Editing a nanobody against ApaG

The target is the Co2+/Mg2+ efflux protein ApaG from a Flavobacteriales bacterium, possibly a single domain of it: MESLTTEGVEVTVKNNFEEELSDPTKPEFIFSYQISIKNDNNYPIQLLSRKWFVFDSKGDHYEVEGNGVIGKQPKLNPENSHKYESGTSLTSPIGRMRGYYIMENMISKEKFKVYIPEFDLIAPFVLN

The starting nanobody, numbered sequentially along its chain rather than by an antibody scheme: EVQLVESGGGLVQAGGSLRLSCVASGIPSFKLTHAWYRQPPGNERDWVATIALETTDYADSVKGRFTVSRDNAKNTLYLQMNSLEPEDTATYYCWDDNNQIWGQGTLVTVSS

Modelled complex:
């Protein structure tokens, strides 16, 4: 579990290897991740978009960018949290993800980046 | 190359049902995050439903009437639409979140 706070917004990430969804012979290595976003500011914010940088140990780099998360642009009042789960697929059993959200202060209309803590994607069998 | 093709749209009377399909090709990881969106005539594209791993979620306007599901062996995403209303009239789009790809859409028209 990794955590990072940017401009009063705390992002926490937990990830798992999904063995039952994975197939090493294709190859296909599926990882799930759960994200919690908490607004510690005294003003409401809205998540507008996300950008992910995905690294595969075979040297591949992927970028994923889009509006919202899981079809939503959640609005977070002070002290509220938003949680969601998603996943990624690698062609190797080792990789890494990092990224950021674009948030909007709903009072000032100012946009700002909120960083997602970098986390490793490691299939357990790689550790021996 | 990843491609998404929707089907199953058509004309249906209010209160009726339709099942939309979205067939995917070229992806090894069709098991992740996929969604349905709809675009009513003259309006923006609105989120309808998402399936992510084992979790589903729905827009408030369709909860209890629409069900998203998938068959990973066939690389097919489904949207079962029940109790259709004229306000459900739209072009429905399949979305693959991980590959960032839209389908071409299928038109649903609900007559009163």
């Amino acid at each position: 579990m990794e955590s990072l706070t940017t401009e009063g917004v705390e992002v926490t990430v937990k990830n798992n290897f999904e063995e039952e969804l994975s197939d090493p012979t294709k190859p296909e290595f599926i990882f799930s991740y759960q994200i919690s976003i908490k607004n510690d500011n005294n003003y409401p914010i809205q998540l507008l978009s996300r950008k992910w940088f995905v690294f595969d140990s075979k040297g591949d780099h992927y970028e994923v960018e889009g509006n919202g998360v899981i079809g939503k642009q959640p609005k977070l009042n002070p002290e509220n949290s938003h949680k969601y789960e998603s996943g990624t697929s690698l062609t190797s059993p080792i990789g890494r993800m990092r990224g950021y959200y674009i948030m909007e202060n709903m009072i000032s209309k100012e946009k700002f980046k909120v960083y997602i803590p970098e986390f490793d994607l490691i299939a357990p069998f790689v550790l021996n | 190359e990843v491609q998404l093709v929707e089907s199953g749209g058509g004309l249906v009377q209010a209160g009726g049902s339709l099942r939309l399909s979205c067939v995917a090709s070229g992806i090894p990881s069709f098991k992740l995050t996929h969604a349905w969106y709809r675009q009513p005539p003259g309006n923006e594209r609105d989120w309808v439903a998402t399936i992510a791993l084992e979790t589903t979620d729905y827009a408030d306007s369709v909860k209890g009437r629409f069900t998203v599901s998938r068959d990973n062996a066939k690389n097919t995403l489904y949207l079962q639409m029940n109790s259709l209303e004229p306000e459900d009239t739209a072009t429905y789009y399949c979305w693959d979140d991980n590959n960032q790809i839209w389908g071409q859409g299928t038109l649903v028209t609900v007559s009163s």

All structures and effects on binding here are computed, reflecting a prediction model's assessment of the interface rather than any measurement.

Round 1. P28K leaves predicted binding essentially unchanged. The binder's Pro28, in CDR1, only grazes target Glu28, and the lysine does little more, brushing target Lys26 and Glu28. The new positive charge forms no salt bridge, which suggests that this position lies too far toward the rim to matter much. The starting design remains the incumbent.

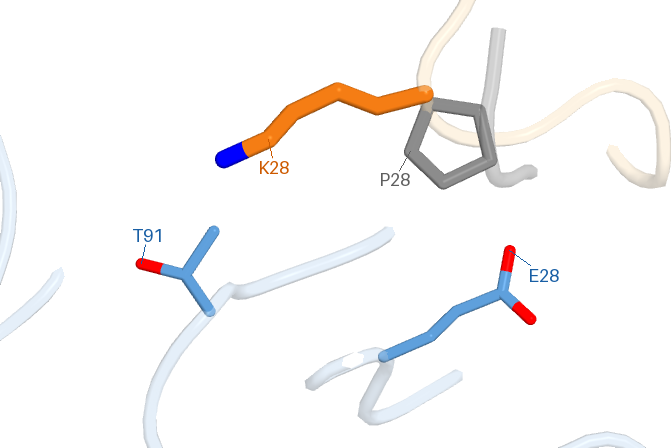
P28K beside target Glu28 and Thr91, with the old side chain in gray, the new one in orange and target residues in blue. These views use one predicted model apiece and draw its polar contacts as dashes; the description keeps to bonds found in a majority of the models.

Round 2. T33S + D97P ranks far lower and is dropped. In the incumbent, Thr33 in CDR1 hydrogen-bonds to target Ser86, and Asp97 in CDR3 forms a salt bridge with target Arg50. The variant cannot be placed on the target with confidence. Serine keeps a hydroxyl, whereas proline removes the charge and constrains the backbone, so D97P is the likelier culprit, though the pair does not separate them.

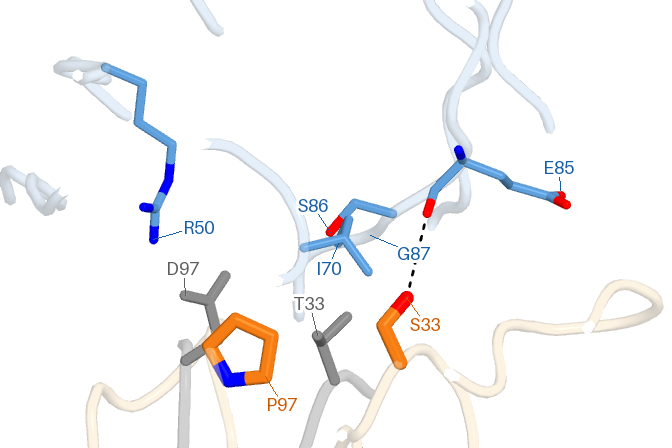
T33S + D97P with target Arg50, Ile70, Glu85, Ser86 and Gly87.

Round 3. S29A + L53Y is expected to hurt badly. The binder's Ser29 hydrogen-bonds to target Glu28, and its Leu53, in CDR2, rests against target Ser32 and Glu85 on the face of a sheet. No reliable binding arrangement emerges after the edits. Alanine gives up the hydroxyl and tyrosine may be too bulky for the space, but either could be responsible. The incumbent stays.

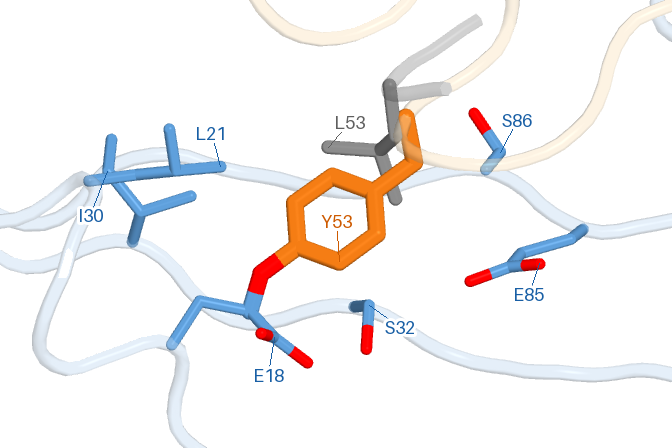
L53Y among target Glu18, Leu21, Ile30, Ser32, Glu85 and Ser86.

Round 4. With S29N + T33P, predicted binding is stronger. The binder's Asn29 gives up the hydrogen bond to target Glu28 and just reaches target Ser89. Pro33 trades threonine's hydrogen bond for packing against target Ile70 and Ser86, plausibly a good use of a compact, nonpolar ring. Contacts also shift in CDR2: Leu53 gains target Leu21, Thr55 hydrogen-bonds to target Glu85, and Glu54 comes near the like-charged target Glu18. In CDR1, Leu32 loses target Ile30. Neither edit can be credited alone, and both enter the new incumbent.

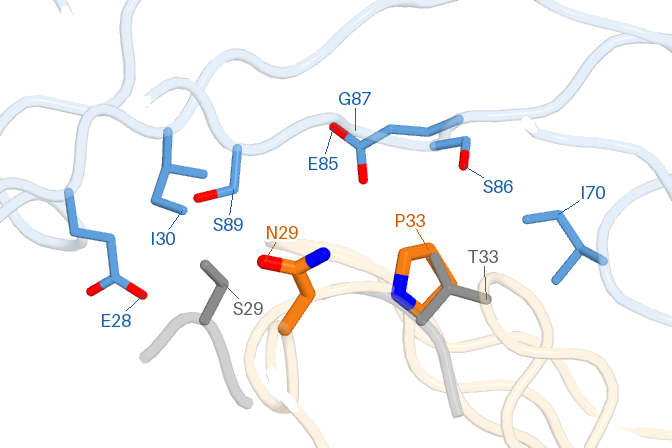
S29N + T33P with target Glu28, Ile30, Ile70, Glu85, Ser86, Gly87 and Ser89.

Round 5. N29Y + W95E sharply reduces predicted binding. The binder's Asn29 and Trp95 (in CDR3) only skim target Ser89 and Gly71, respectively, and neither replacement holds a lasting contact. Elsewhere, Asn98 gains a hydrogen bond to the backbone of target Gly87, but framework Tyr37 loses its bond to the backbone of target Gly71. The binder's Lys31 and Leu53 also stop packing against target Glu28 and Ser32, respectively. The light contacts at the edited sites do not explain so large a drop; perhaps the tryptophan supports the binding surface from within. The pair is discarded.

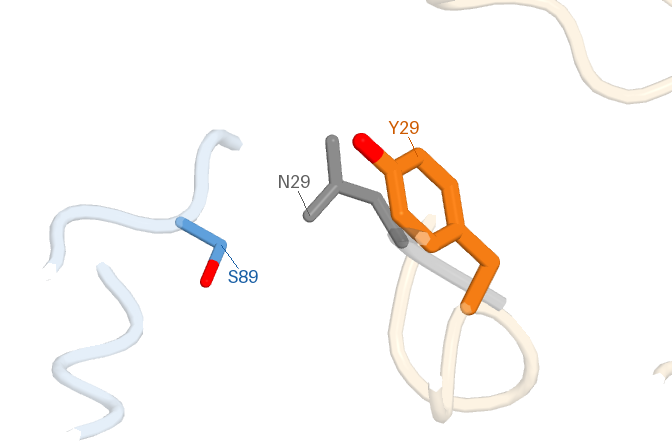
N29Y next to target Ser89.

Round 6. Q100H ranks worse. In the incumbent, Gln100 of CDR3 lies against target Gly66 and hydrogen-bonds to the backbone of target Asn67. Histidine keeps the packing but loses the bond, probably because its ring cannot reach the backbone the way a flexible amide does. Glutamine stays.

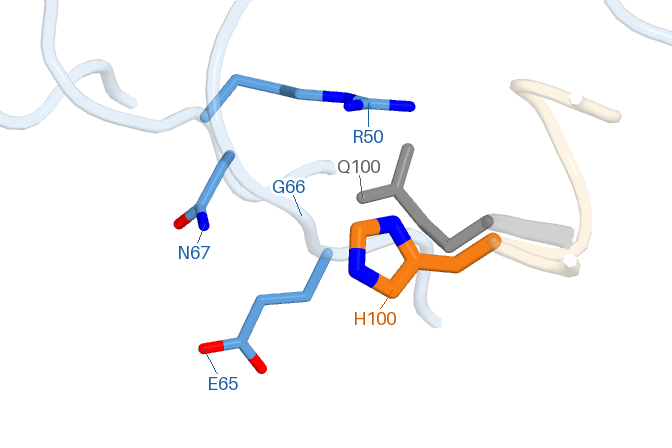
Q100H with target Arg50, Glu65, Gly66 and Asn67.

Round 7. Predicted binding is much weaker with L53K + D97Y. The binder's Leu53 sits against target Leu21 and Ser32. Its Asp97 holds target Arg50 through a salt bridge and a backbone hydrogen bond, while packing on target Ile70 and bonding to that residue's backbone. The variant has no dependable placement. Putting a charge into a packing site and replacing a small acid with a large ring could each be enough, and neither edit is kept.

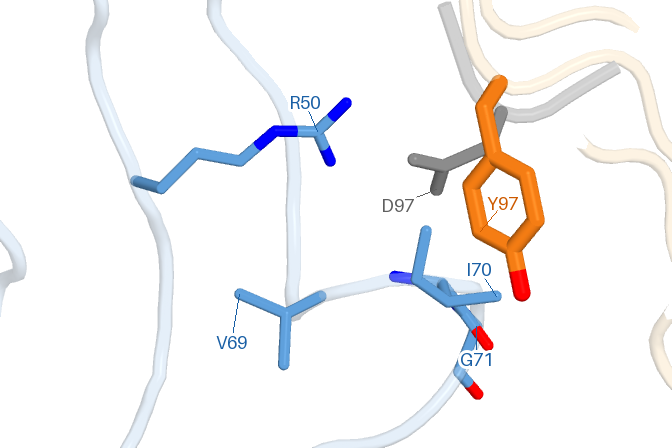
D97Y, with the variant laid onto the earlier design's pose, near target Arg50, Val69, Ile70 and Gly71.

Round 8. T55S ranks about level with the incumbent. Serine at this CDR2 position preserves threonine's hydrogen bond to target Glu85, suggesting that the hydroxyl matters more than the methyl group. The binder's Gln100 loses its bond to the backbone of target Asn67, with no evident cost here. Threonine is retained.

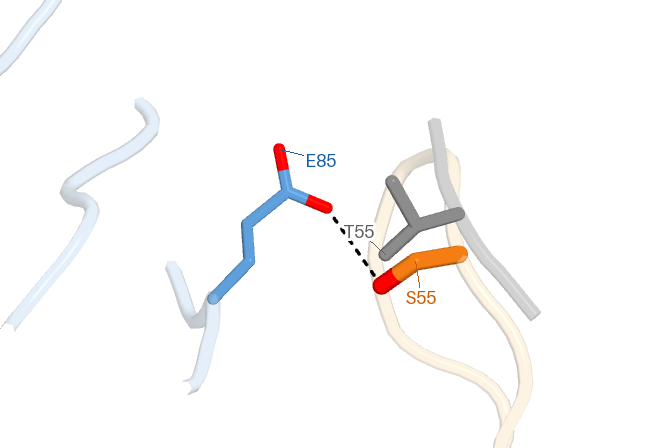
T55S beside target Glu85.

Round 9. P33Y + L53K ranks far worse. The binder's Pro33 fits against target Ile70 and Ser86, and Leu53 against target Leu21 and Ser32; with both replaced, the modelled complex becomes unreliable. Tyrosine may overfill the space that proline occupies. Lys53 is shared with round 7, which casts suspicion on it without isolating it. The incumbent is unchanged.

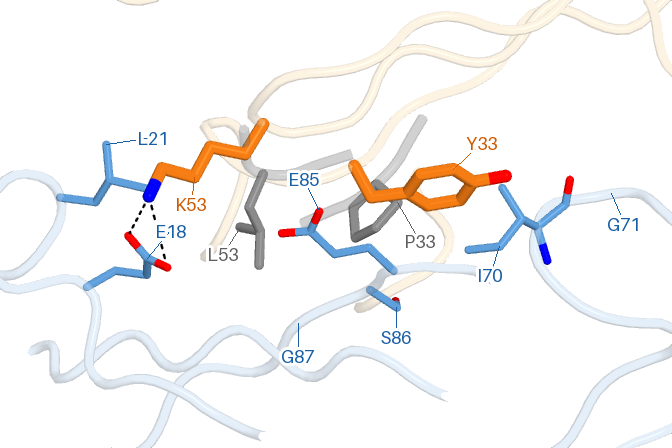
P33Y + L53K with target Glu18, Leu21, Ile70, Gly71, Glu85, Ser86 and Gly87.

Round 10. P28K + L53V is expected to help. The binder's Lys28 only brushes target Glu28, where proline had no stable contact. Val53 keeps target Ser32, exchanges target Leu21 for Glu18 and adds a backbone hydrogen bond to target Glu85. Its neighbors engage more closely too: Glu54 packs against target Glu18, and Thr55 gains packing and a backbone bond with target Glu85. The binder's Asp57 loses its salt bridge to target Lys72. The shorter valine may let CDR2 settle nearer the strand. That P28K was neutral in round 1 also points toward valine, although that was on a different background. Both edits join the incumbent.

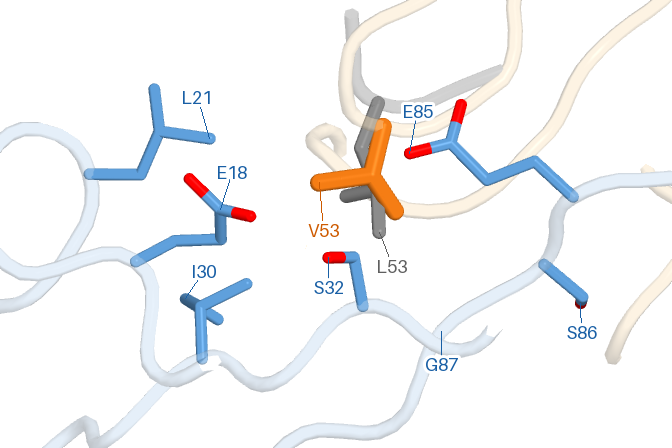
L53V among target Glu18, Leu21, Ile30, Ser32, Glu85, Ser86 and Gly87.

Round 11. Predicted binding falls steeply with L32F + V53D. The binder's Leu32 lies on target Gly87 and Thr88, and Val53 contacts target Glu18, Ser32 and Glu85. No trustworthy arrangement is found for the variant. Aspartate would put a negative charge between two target glutamates, a likely source of repulsion, although the larger phenylalanine may contribute. Both are dropped.

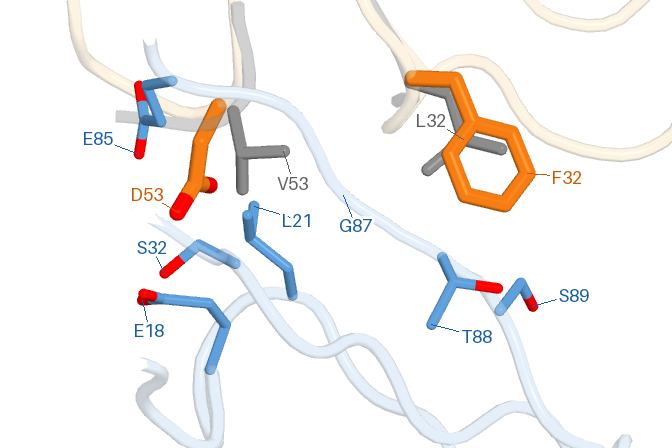
L32F + V53D, with the variant laid onto the earlier design's pose, near target Glu18, Leu21, Ser32, Glu85, Gly87, Thr88 and Ser89.

Round 12. D97T ranks far lower. The incumbent's Asp97 pairs with target Arg50 by salt bridge and backbone hydrogen bond, packs on target Ile70, and bonds to the backbones of target Ile70 and Gly71. Threonine retains only a faint touch on Arg50. Within CDR3, Trp95 loses target Gly71 and Gln100 loses target Gly66 and Asn67. New links from Asp57 to target Lys72 and from Gln100 to the backbone of target Glu65 do not compensate. This single edit isolates the aspartate, whose carboxylate appears to anchor CDR3, consistent with the proline and tyrosine variants. Asp97 stays.

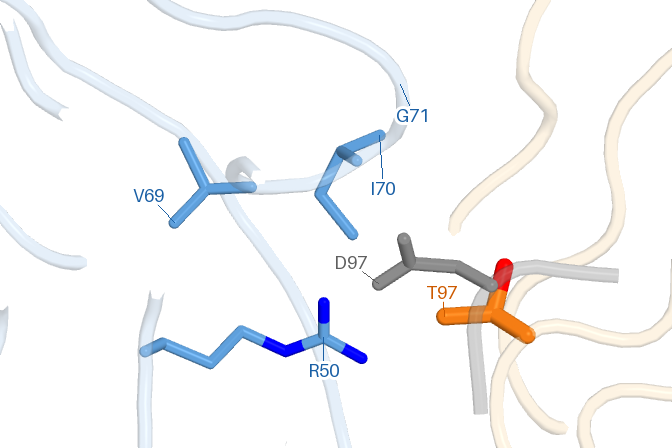
D97T with target Arg50, Val69, Ile70 and Gly71.

Round 13. L32S + E54N weakens predicted binding. The binder's Ser32 barely reaches target Gly87, where leucine covered both Gly87 and Thr88. The CDR2 change looks favorable by itself: Asn54 removes the like-charge approach to target Glu18, hydrogen-bonds to target Glu18 and Glu85, and keeps the backbone bond to Glu85. The binder's Asp57 also regains target Lys72. Lost packing at position 32 may outweigh these gains, but the edits are not separated, and neither is carried forward.

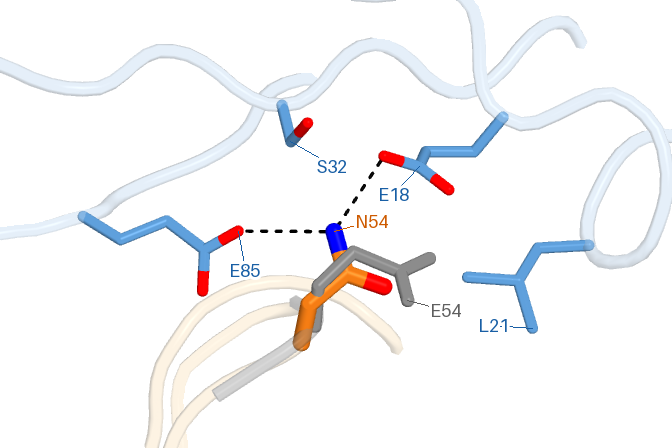
E54N near target Glu18, Leu21, Ser32 and Glu85.

Round 14. T55S, now on the Val53 background, makes no appreciable difference to predicted binding. Serine keeps both the side-chain and backbone hydrogen bonds to target Glu85 and loses only threonine's packing against it. As in round 8, the methyl group seems dispensable. The incumbent keeps Thr55.

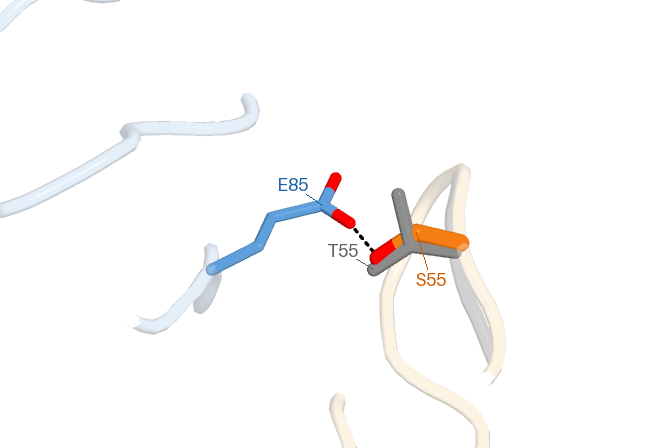
T55S next to target Glu85.

Round 15. L32E is expected to hurt. Like leucine, the binder's Glu32 packs on target Gly87 and Thr88, and it adds hydrogen bonds to Thr88 and the backbone of target Ser89. The Asp57 salt bridge to target Lys72 returns, while the binder's Trp95 loses target Gly71. The extra bonds presumably fail to repay the cost of stripping water from a carboxylate, on a patch that suits a nonpolar side chain. Leucine remains.

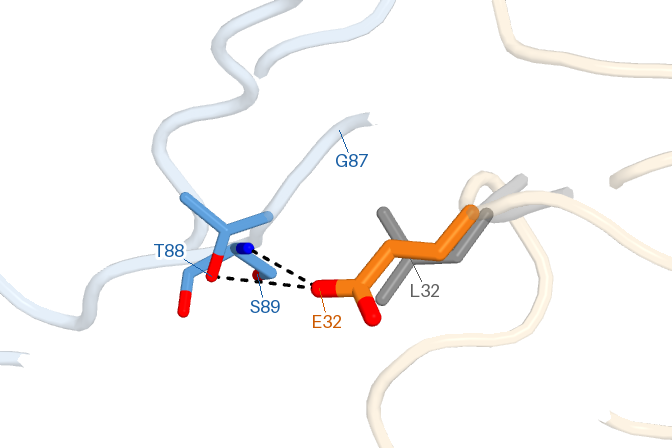
L32E against target Gly87, Thr88 and Ser89.

Round 16. With E54V, predicted binding is improved. The binder's Glu54 presses against target Glu18, putting negative charges close together. Valine keeps that packing and the backbone hydrogen bond to target Glu85 without the charge, though neighboring Val53 no longer reaches Glu18. Relief of repulsion is the likely reason. Asparagine removed the same charge in round 13, where L32S may have masked any benefit. This variant becomes the incumbent.

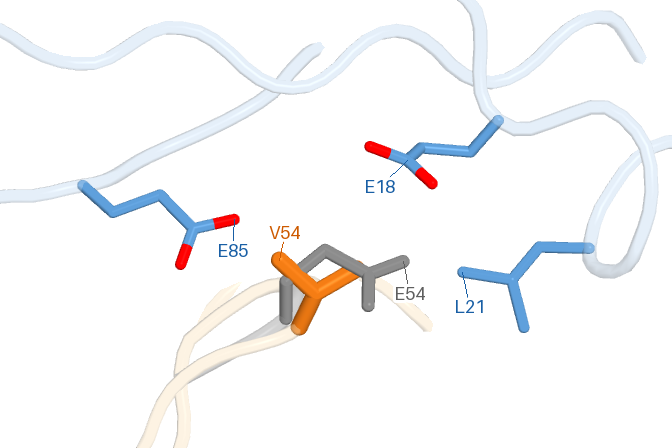
E54V with target Glu18, Leu21 and Glu85.

Round 17. V53K + T55N ranks much worse. The binder's Val53 packs on target Ser32, while Thr55 packs against target Glu85 and hydrogen-bonds to it through side chain and backbone. The variant finds no convincing position on the target. Despite the nearby target glutamates, every variant with Lys53 has fared this way, suggesting too little room for a long, charged side chain. Losing the hydroxyl at 55 could also contribute. The incumbent holds.

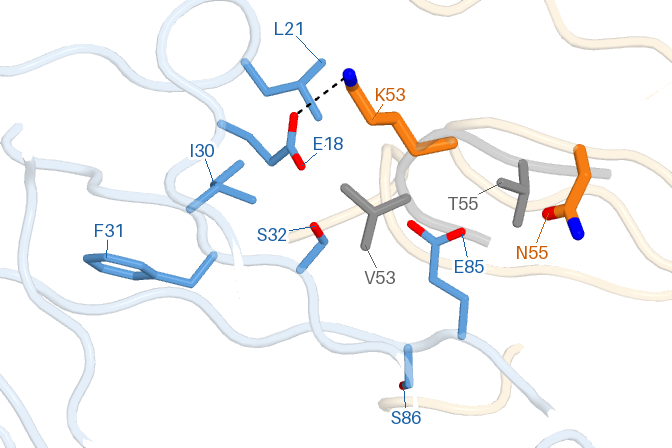
V53K + T55N with target Glu18, Leu21, Ile30, Phe31, Ser32, Glu85 and Ser86.

Round 18. Predicted binding is reduced by L32Y + D57T. The binder's Tyr32 covers target Gly87 and Thr88 as leucine does, and Thr57 in CDR2 loses the slight contact that aspartate had with target Lys72. The binder's Lys31 also stops packing against target Glu28, perhaps because the larger ring next door shifts CDR1. These small differences do not settle which edit is responsible, and neither is kept.

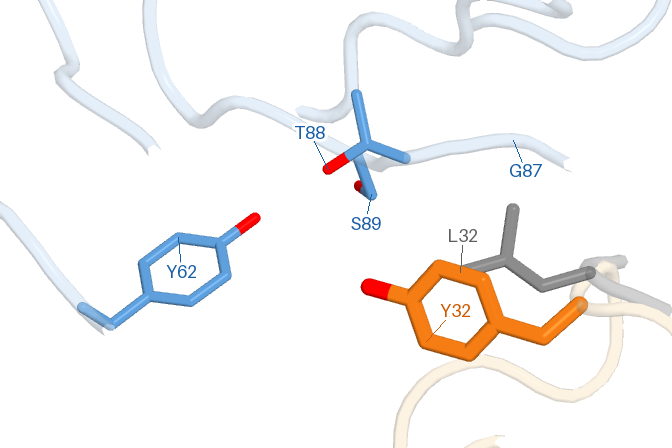
L32Y with target Tyr62, Gly87, Thr88 and Ser89.

The best design overall is the incumbent from round 16, carrying P28K + S29N + T33P + L53V + E54V. It ranks far higher than the starting design, and its interface is predicted with confidence.

Final sequence: EVQLVESGGGLVQAGGSLRLSCVASGIKNFKLPHAWYRQPPGNERDWVATIAVVTTDYADSVKGRFTVSRDNAKNTLYLQMNSLEPEDTATYYCWDDNNQIWGQGTLVTVSS

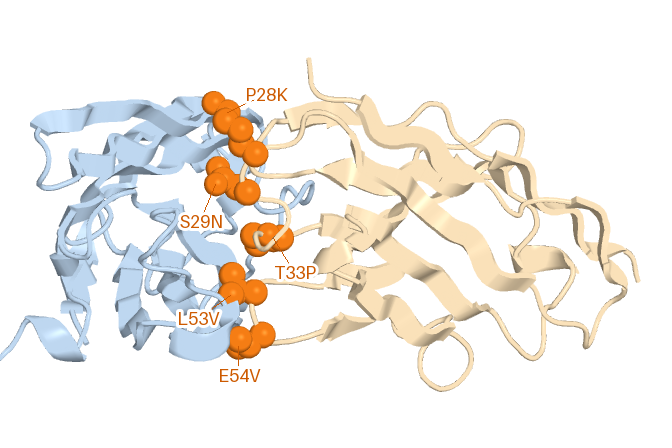
The whole final complex, with the target in pale blue, the binder in pale orange and side chains that differ from the start as orange spheres.

Against this target, the predictions favor an aspartate at binder position 97, pairing with target Arg50 and bonding to the backbone of the Ile70 loop. In the final model, framework Tyr37 hydrogen-bonds to that same loop, and Trp47, Thr50 and Trp95 pack against it. Nearby, Gln100 is preferred over histidine beside target Gly66.

Along the target strand from Glu85 to Ser89, the predictions favor modestly sized, mostly nonpolar side chains: leucine at binder position 32, proline at 33, valines at 53 and 54, and a small hydroxyl residue at 55 for target Glu85. The evidence for Pro33 and Val53 comes from paired edits. At the edge, the binder's Asn29 bonds to target Ser89 and its Lys31, never varied, forms a salt bridge with target Glu28, while position 28 appears tolerant.

The predictions disfavor replacing Asp97, placing an acid at binder position 54 beside target Glu18, or putting one at 32. Variants with a charged residue at 53, or an aromatic ring at 32, 33 or 53, also rank lower, though always alongside another edit. Added polar contacts are a poor guide by themselves: the salt bridge from the binder's Asp57 to target Lys72 disappears in a higher-ranking design and returns in lower-ranking ones.